The starting design was a helical minibinder of 74 residues, which lay with its first and third helices against a DUF2218 domain-containing protein from Alphaproteobacteria. All structures and binding outcomes described here were computed by a structure prediction model, not measured.

Target sequence: MADDLHDGGGDEPPVTGSVSVARVPTRSAGRYLQQLAKHWSHKMAVCFTAEEGTIDFPNGARLAMRAAGETLDLELTVPADGDVARMREVVASHLDRFAFREAPLTFDWRDGIT

Starting binder: SYKKLEEYYDIYSKIFRKRLKAAKKAGKSKKEIRKLLNELIKELAKKADEEKKPDLGYAIEVLQDDLEEEFLEQ

Backbone model:
């Protein structure tokens, strides 16, 4: 979880990264969760069950996933020096590929609460 | 768009299902059907890597999951 406390601006050290959340409508949430986790399991730290999963990216970003009935719930944490827009695109484009028959999925990314 | 990925999936879905259905009709066990599926997937994955076709790679991942569910879990 990113900490939104801030000691100041300018040349101060980075304080926190960011959190992005999306609740993606789909009846196949568990399927896409497992497909994405399996896809990256040989390349990075991945843990998953049928309903939950986490992916730790080499750049320090982290994706948490939960299959919540009619939604795939996503929480993407990106380090302060990371590219949030790029990471949102990486996650969304990979999920859209696995979901090609119903793509594009609707992500409606929002900033997460800290 | 994902049109090329869907085209690869449709092509190989038909080919692999034909092979798996024939094996099932011939009385092959689930262990034998799993071995056949793994061999088909491995061969196609090798082709996707050699030809540098990432969309085929994604199609193979989806196809493997679908065929395992269809032939080996139910």
């Amino acid at each position: 979880m990113a900490d939104d406390l801030h000691d100041g601006g300018g040349d101060e050290p980075p304080v926190t990264g960011s959190v992005s959340v999306a609740r993606v409508p789909t009846r196949s949430a568990g399927r896409y969760l497992q497909q994405l986790a399996k896809h990256w399991s040989h390349k990075m730290a991945v843990c998953f069950t049928a309903e939950e999963g986490t992916i730790d990216f080499p750049n320090g970003a982290r994706l948490a996933m939960r299959a919540a009935g009619e939604t795939l719930d996503l929480e993407l944490t990106v380090p302060a020096d990371g590219d949030v827009a790029r990471m949102r695109e990486v996650v969304a484009s990979h999920l859209d590929r696995f979901a090609f028959r119903e793509a594009p999925l609707t992500f409606d990314w929002r900033d997460g609460i800290t | 768009s994902y049109k090329k990925l869907e085209e690869y999936y449709d092509i190989y879905s038909k080919i692999f299902r034909k092979r798996l259905k024939a094996a099932k009709k011939a009385g092959k066990s689930k262990k034998e059907i799993r071995k056949l599926l793994n061999e088909l997937i491995k061969e196609l994955a090798k082709k996707a890597d050699e030809e540098k076709k990432p969309d085929l790679g994604y199609a193979i991942e989806v196809l493997q999951d679908d065929l395992e569910e269809e032939f080996l879990e139910q």

Near the binder's N-terminus, Tyr2, Leu5, Glu6 and Tyr9 covered a target patch around Arg97, Phe100 and Arg101. From the third helix, Tyr58, Glu61 and Val62 gathered around the target's Phe98, while Asp65, Asp66 and Glu69 paired with basic target residues. Each variant was made from, and compared with, the parent sequence, meaning the best design up to that point.

The first variant was V62L/D65A/D66G. Val62 had rested on the target's Phe98 and Phe100, while Asp65 and Asp66 had formed salt bridges with its Lys38 and Arg31. By the model, this variant was far less likely to bind, and it had no reliable pose. Lost charge pairs, a helix-weakening glycine and the larger leucine could each have contributed.

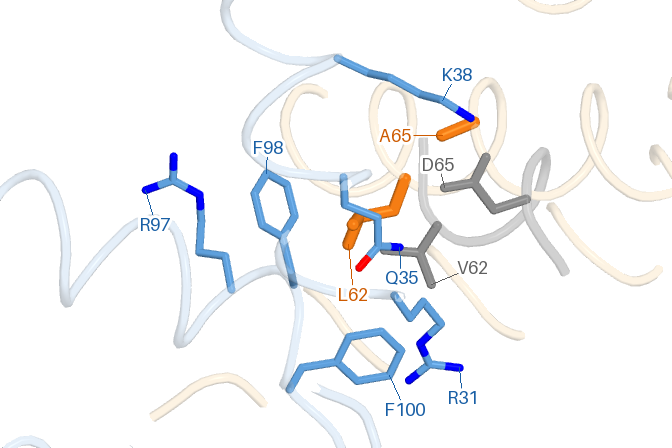
V62L and D65A near the target's Lys38, Phe98 and Phe100, with old side chains in gray, new ones in orange and target residues in blue. Throughout, dashed lines are the polar contacts of just the one model drawn; the discussion ignores those that don't recur across predictions.

E61H/V62L combined the same leucine with a substitution at Glu61, which had hydrogen-bonded to the target's His39 and touched its Phe98. Predicted binding became much less likely. The binder could not be placed with confidence, so no contacts explained the drop.

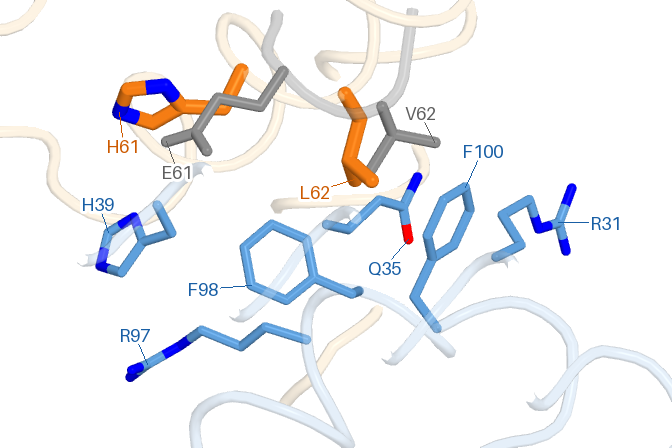
E61H and V62L beside the target's His39, Phe98 and Phe100.

Y58E/V62T/D66E altered Val62, Asp66 and Tyr58, whose ring had sat among the target's His39, His94, Arg97 and Phe98, with a hydrogen bond to His94. The model found binding far less likely and gave no dependable arrangement. Putting charged and polar groups against aromatic target residues was plausibly costly.

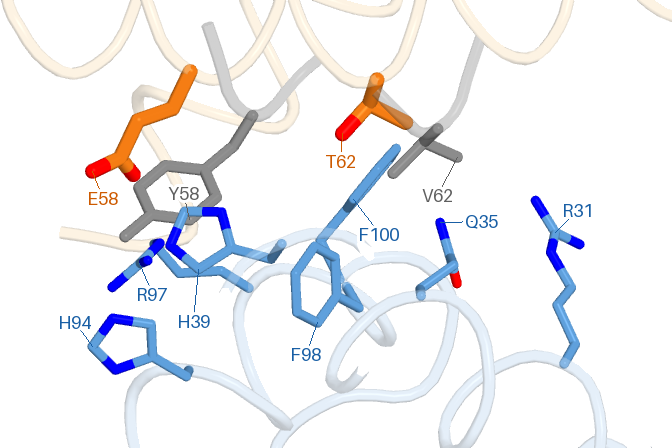
Y58E and V62T among the target's His39, His94, Phe98 and Phe100.

Y2N/E6D/V62D involved both halves of the interface. Besides Val62, it replaced Tyr2, which had lain on the target's Asp96, Arg97 and Ala103, and Glu6, which had touched the target's Phe100 and paired with its Arg101. This variant was computed to be far less likely to bind, and its placement was uncertain. All the new side chains offered less nonpolar surface, which may have mattered.

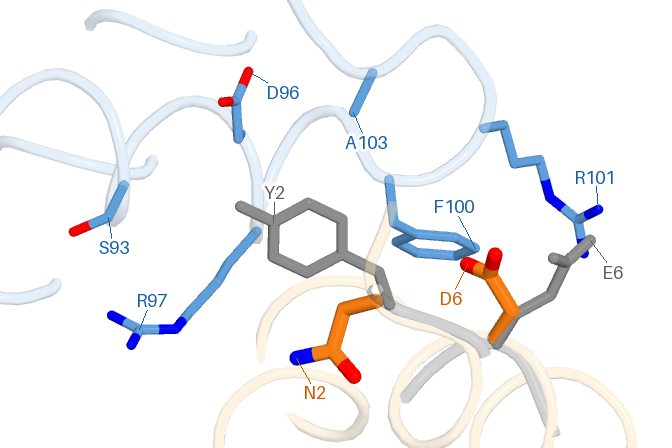
Y2N and E6D, laid onto the parent's pose, near the target's Asp96, Phe100 and Arg101.

In Y2M/E61D/V62L, methionine replaced the ring on the target's Asp96, the acid reaching its His39 was shortened, and the valine on its Phe98 was enlarged. Binding was much less likely by the model, with no trustworthy pose. Leu62 had now appeared in three poor variants, though never alone.

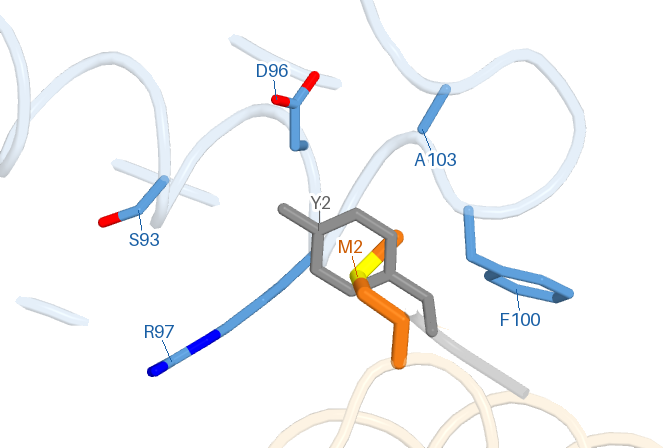
Y2M beside the target's Asp96, Arg97 and Ala103.

Y2L/V62A put smaller nonpolar side chains at the Tyr2 and Val62 contacts. The model judged it less likely to bind. Leu2 kept the target's Asp96 and Arg97 but lost its Ala103, and Ala62 only grazed the target's Gln35 and Phe100. Elsewhere, binder Tyr9 and Tyr58 gained hydrogen bonds, and Asp66 replaced Asp10 as a partner of target Arg101. These gains apparently did not offset the lost packing.

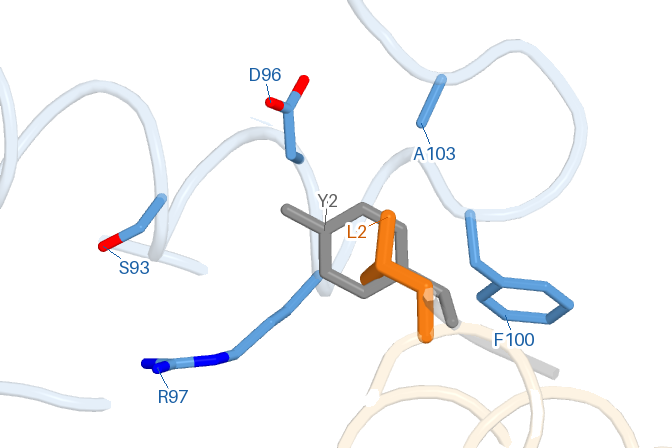
Y2L near the target's Asp96, Arg97 and Ala103.

E39Q/Y58F changed the binder's Glu39, on the second helix without a lasting target contact, and removed the Tyr58 hydroxyl near the target's His94. This variant was more likely to bind, by the model, and became the parent sequence. Phe58 lost the hydrogen bond but kept the same packing partners, while Gln39 stayed out of the interface. The ring seemed to be what the site needed, although neither substitution was tested alone.

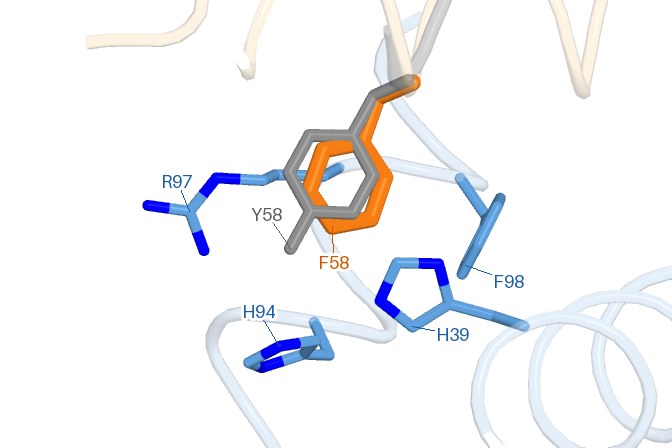
Y58F among the target's His39, His94, Arg97 and Phe98.

Next came Y2N/E6V/E61Y. In the new parent, Tyr2 and Glu6 both touched the target's Phe100, and Glu61 still bonded to its His39. The predicted likelihood of binding fell sharply, leaving no clear pose. Losing the ring at position 2 or crowding position 61 could have been responsible.

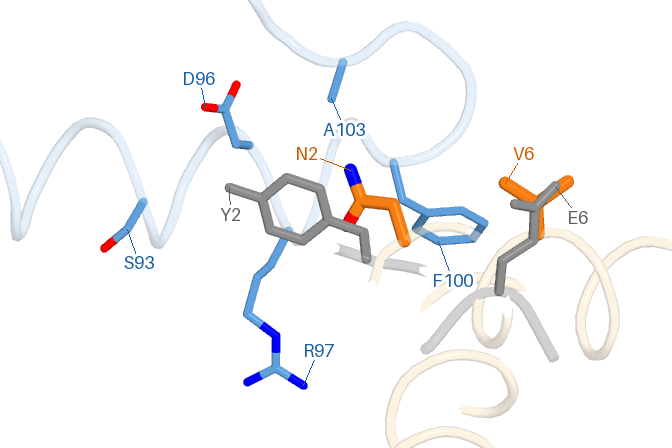
Y2N and E6V near the target's Asp96, Arg97 and Phe100.

Y9L/F58E replaced Tyr9, which had leaned on the target's Phe100 and hydrogen-bonded to its Arg101, along with the Phe58 ring beside target Phe98. The model rated binding far less likely and could not settle the binder's position. As with Y58E, a carboxylate probably made a poor substitute for a ring, though losing Tyr9 may also have hurt.

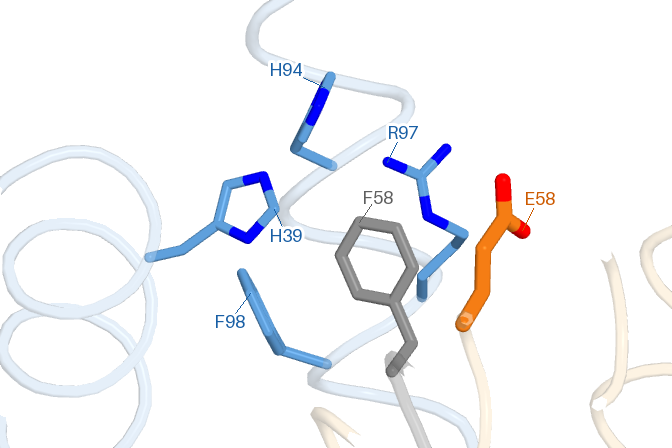
F58E among the target's His39, His94, Arg97 and Phe98.

F58Y/E61H/D66E returned the hydroxyl to position 58, replaced the glutamate bonded to target His39, and lengthened Asp66, then paired with the target's Arg31 and Arg101. The variant came out far less likely to bind in the prediction. Tyr58 hydrogen-bonded to the target's His39 and His94, His61 packed without its predecessor's hydrogen bond, and Glu66 kept only target Arg101. The lost polar links may have outweighed the new ones.

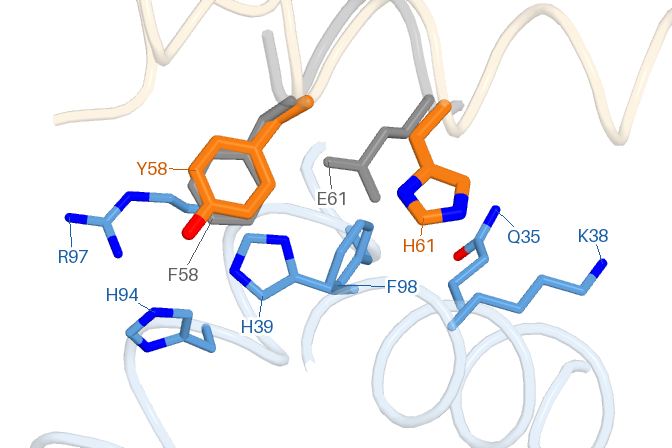
F58Y and E61H beside the target's His39, His94 and Phe98.

V62W/E69Y put large aromatics in place of the valine on the target's Phe98 and Phe100 and the glutamate paired with its Arg31. Modelled binding was much less likely, and no convincing complex emerged. Tryptophan may have been too bulky for the valine's space, with the missing salt bridge a possible further cost.

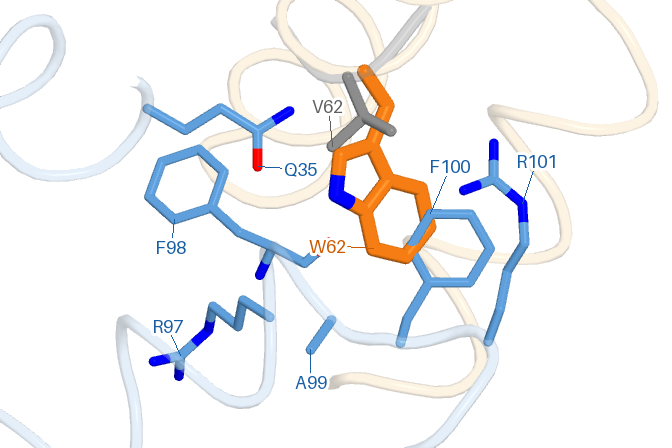
V62W, laid onto the parent's pose, near the target's Gln35, Phe98 and Phe100.

E6K/K52G reversed the charge of Glu6, which touched the target's Phe100, and changed Lys52, a binder loop residue outside the interface. By the model, it was about as likely to bind as the parent sequence, which was retained. Lys6 still lay on target Phe100, suggesting that this contact relied on the side chain's carbon stem more than its charge.

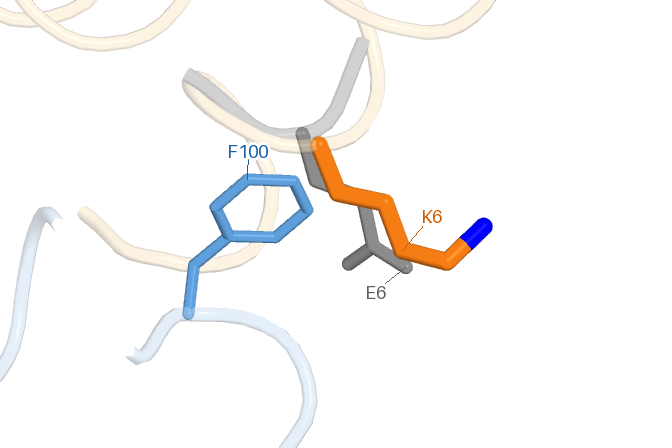
E6K beside the target's Phe100.

Y2N/Y9T/D55L replaced both tyrosines on the target's Phe100, together with Asp55, which only brushed the target's Arg97. The model made this variant far less likely to bind, with its orientation unresolved. Removal of the rings was a plausible cause, but was not isolated.

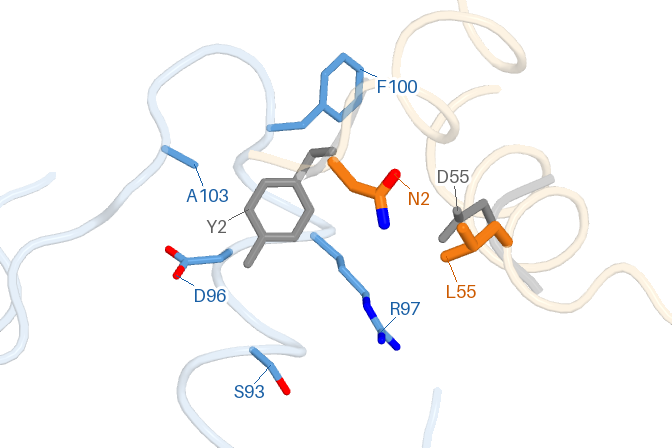
Y2N and D55L near the target's Asp96, Arg97 and Phe100.

V62A/E73D trimmed the valine on the target's Phe98 and Phe100 and shortened the binder's Glu73, which had no stable target partner. Binding was predicted to be less likely. Ala62 merely skimmed the target's Gln35, and Asp73 made no lasting contact. Together with Y2L/V62A, this suggested that alanine was too small to fill the site.

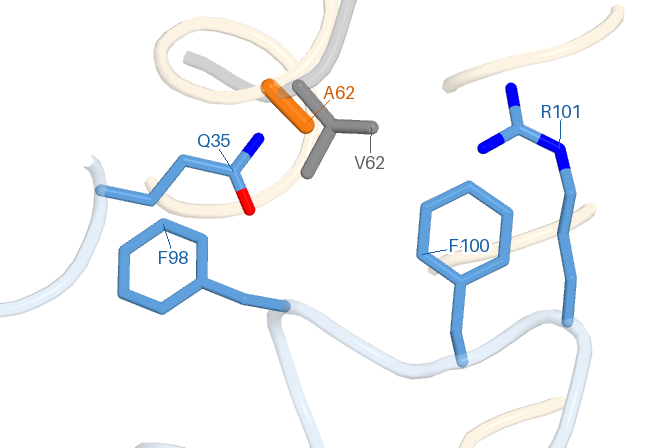
V62A near the target's Gln35, Phe98 and Phe100.

E7K/E61M changed the binder's Glu7, outside the interface, and Glu61, the hydrogen-bond partner of target His39. The model found this variant more likely to bind, and both substitutions were carried forward. Met61 lay against the target's Lys38, His39 and Phe98, Lys7 made no persistent contact, and Asp65 lost its salt bridge to target Lys38. A flexible nonpolar chain may have suited this partly aromatic surface better than an acid, though Lys7 could have helped indirectly.

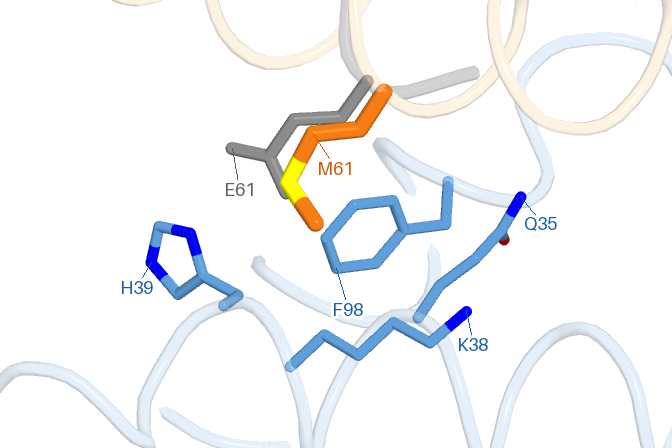
E61M beside the target's Lys38, His39 and Phe98.

K53L/A59V/D65W altered the binder's Lys53 and Ala59, neither in regular contact with the target, and Asp65, which now hydrogen-bonded to target Gln35. It was more likely to bind, by the model, and replaced the parent sequence. Trp65 spread over the target's Arg31, Gln34 and Gln35, and Met61 gained a backbone hydrogen bond to that Gln35. The broad ring probably added useful packing on these long side chains, although Leu53 and Val59, still outside the interface, may have contributed.

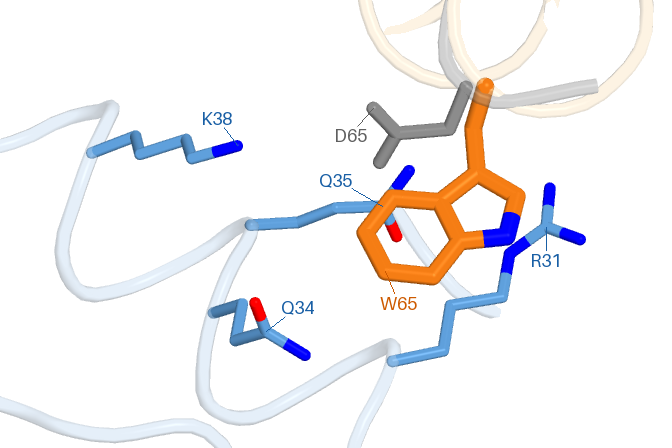
D65W beside the target's Arg31, Gln34, Gln35 and Lys38.

The best design overall carried E7K/E39Q/K53L/Y58F/A59V/E61M/D65W and was predicted to be far more likely to bind than the starting design.

Final binder: SYKKLEKYYDIYSKIFRKRLKAAKKAGKSKKEIRKLLNQLIKELAKKADEEKLPDLGFVIMVLQWDLEEEFLEQ

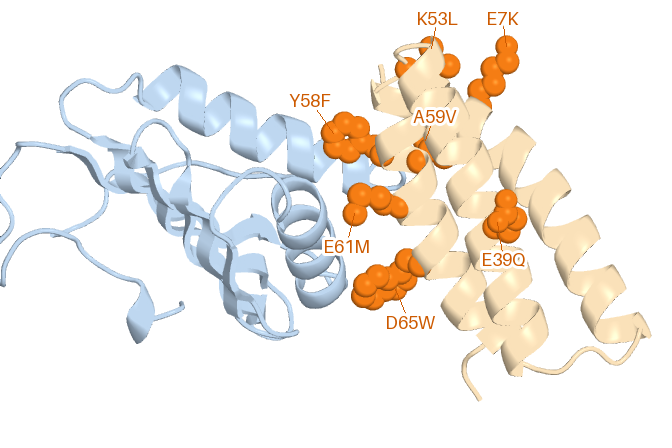
The whole final complex, with the target in pale blue, the binder in pale orange and side chains that differ from the start as orange spheres.

Taken together, the predictions favored a binder that covered the target's His39, Phe98 and Phe100 with well-fitted nonpolar side chains: phenylalanine at binder position 58, methionine at 61 and valine at 62. Tryptophan at 65 extended this surface toward the target's Gln34 and Gln35. The binder's Tyr2, Leu5 and Tyr9 surrounded target Phe100, while position 6 accepted a long side chain of either charge. Around this core, binder Asp55 paired with target Arg97, and binder Asp66 with target Arg31 and Arg101.

The predictions disfavored variants that put an acid at 58, placed histidine, tyrosine or aspartate at 61, removed the tyrosine at 2 or 9, altered Asp66, or made Val62 larger, smaller or polar. Because every variant combined substitutions, these preferences were inferences, best supported where the pattern recurred, as it did at positions 2 and 62.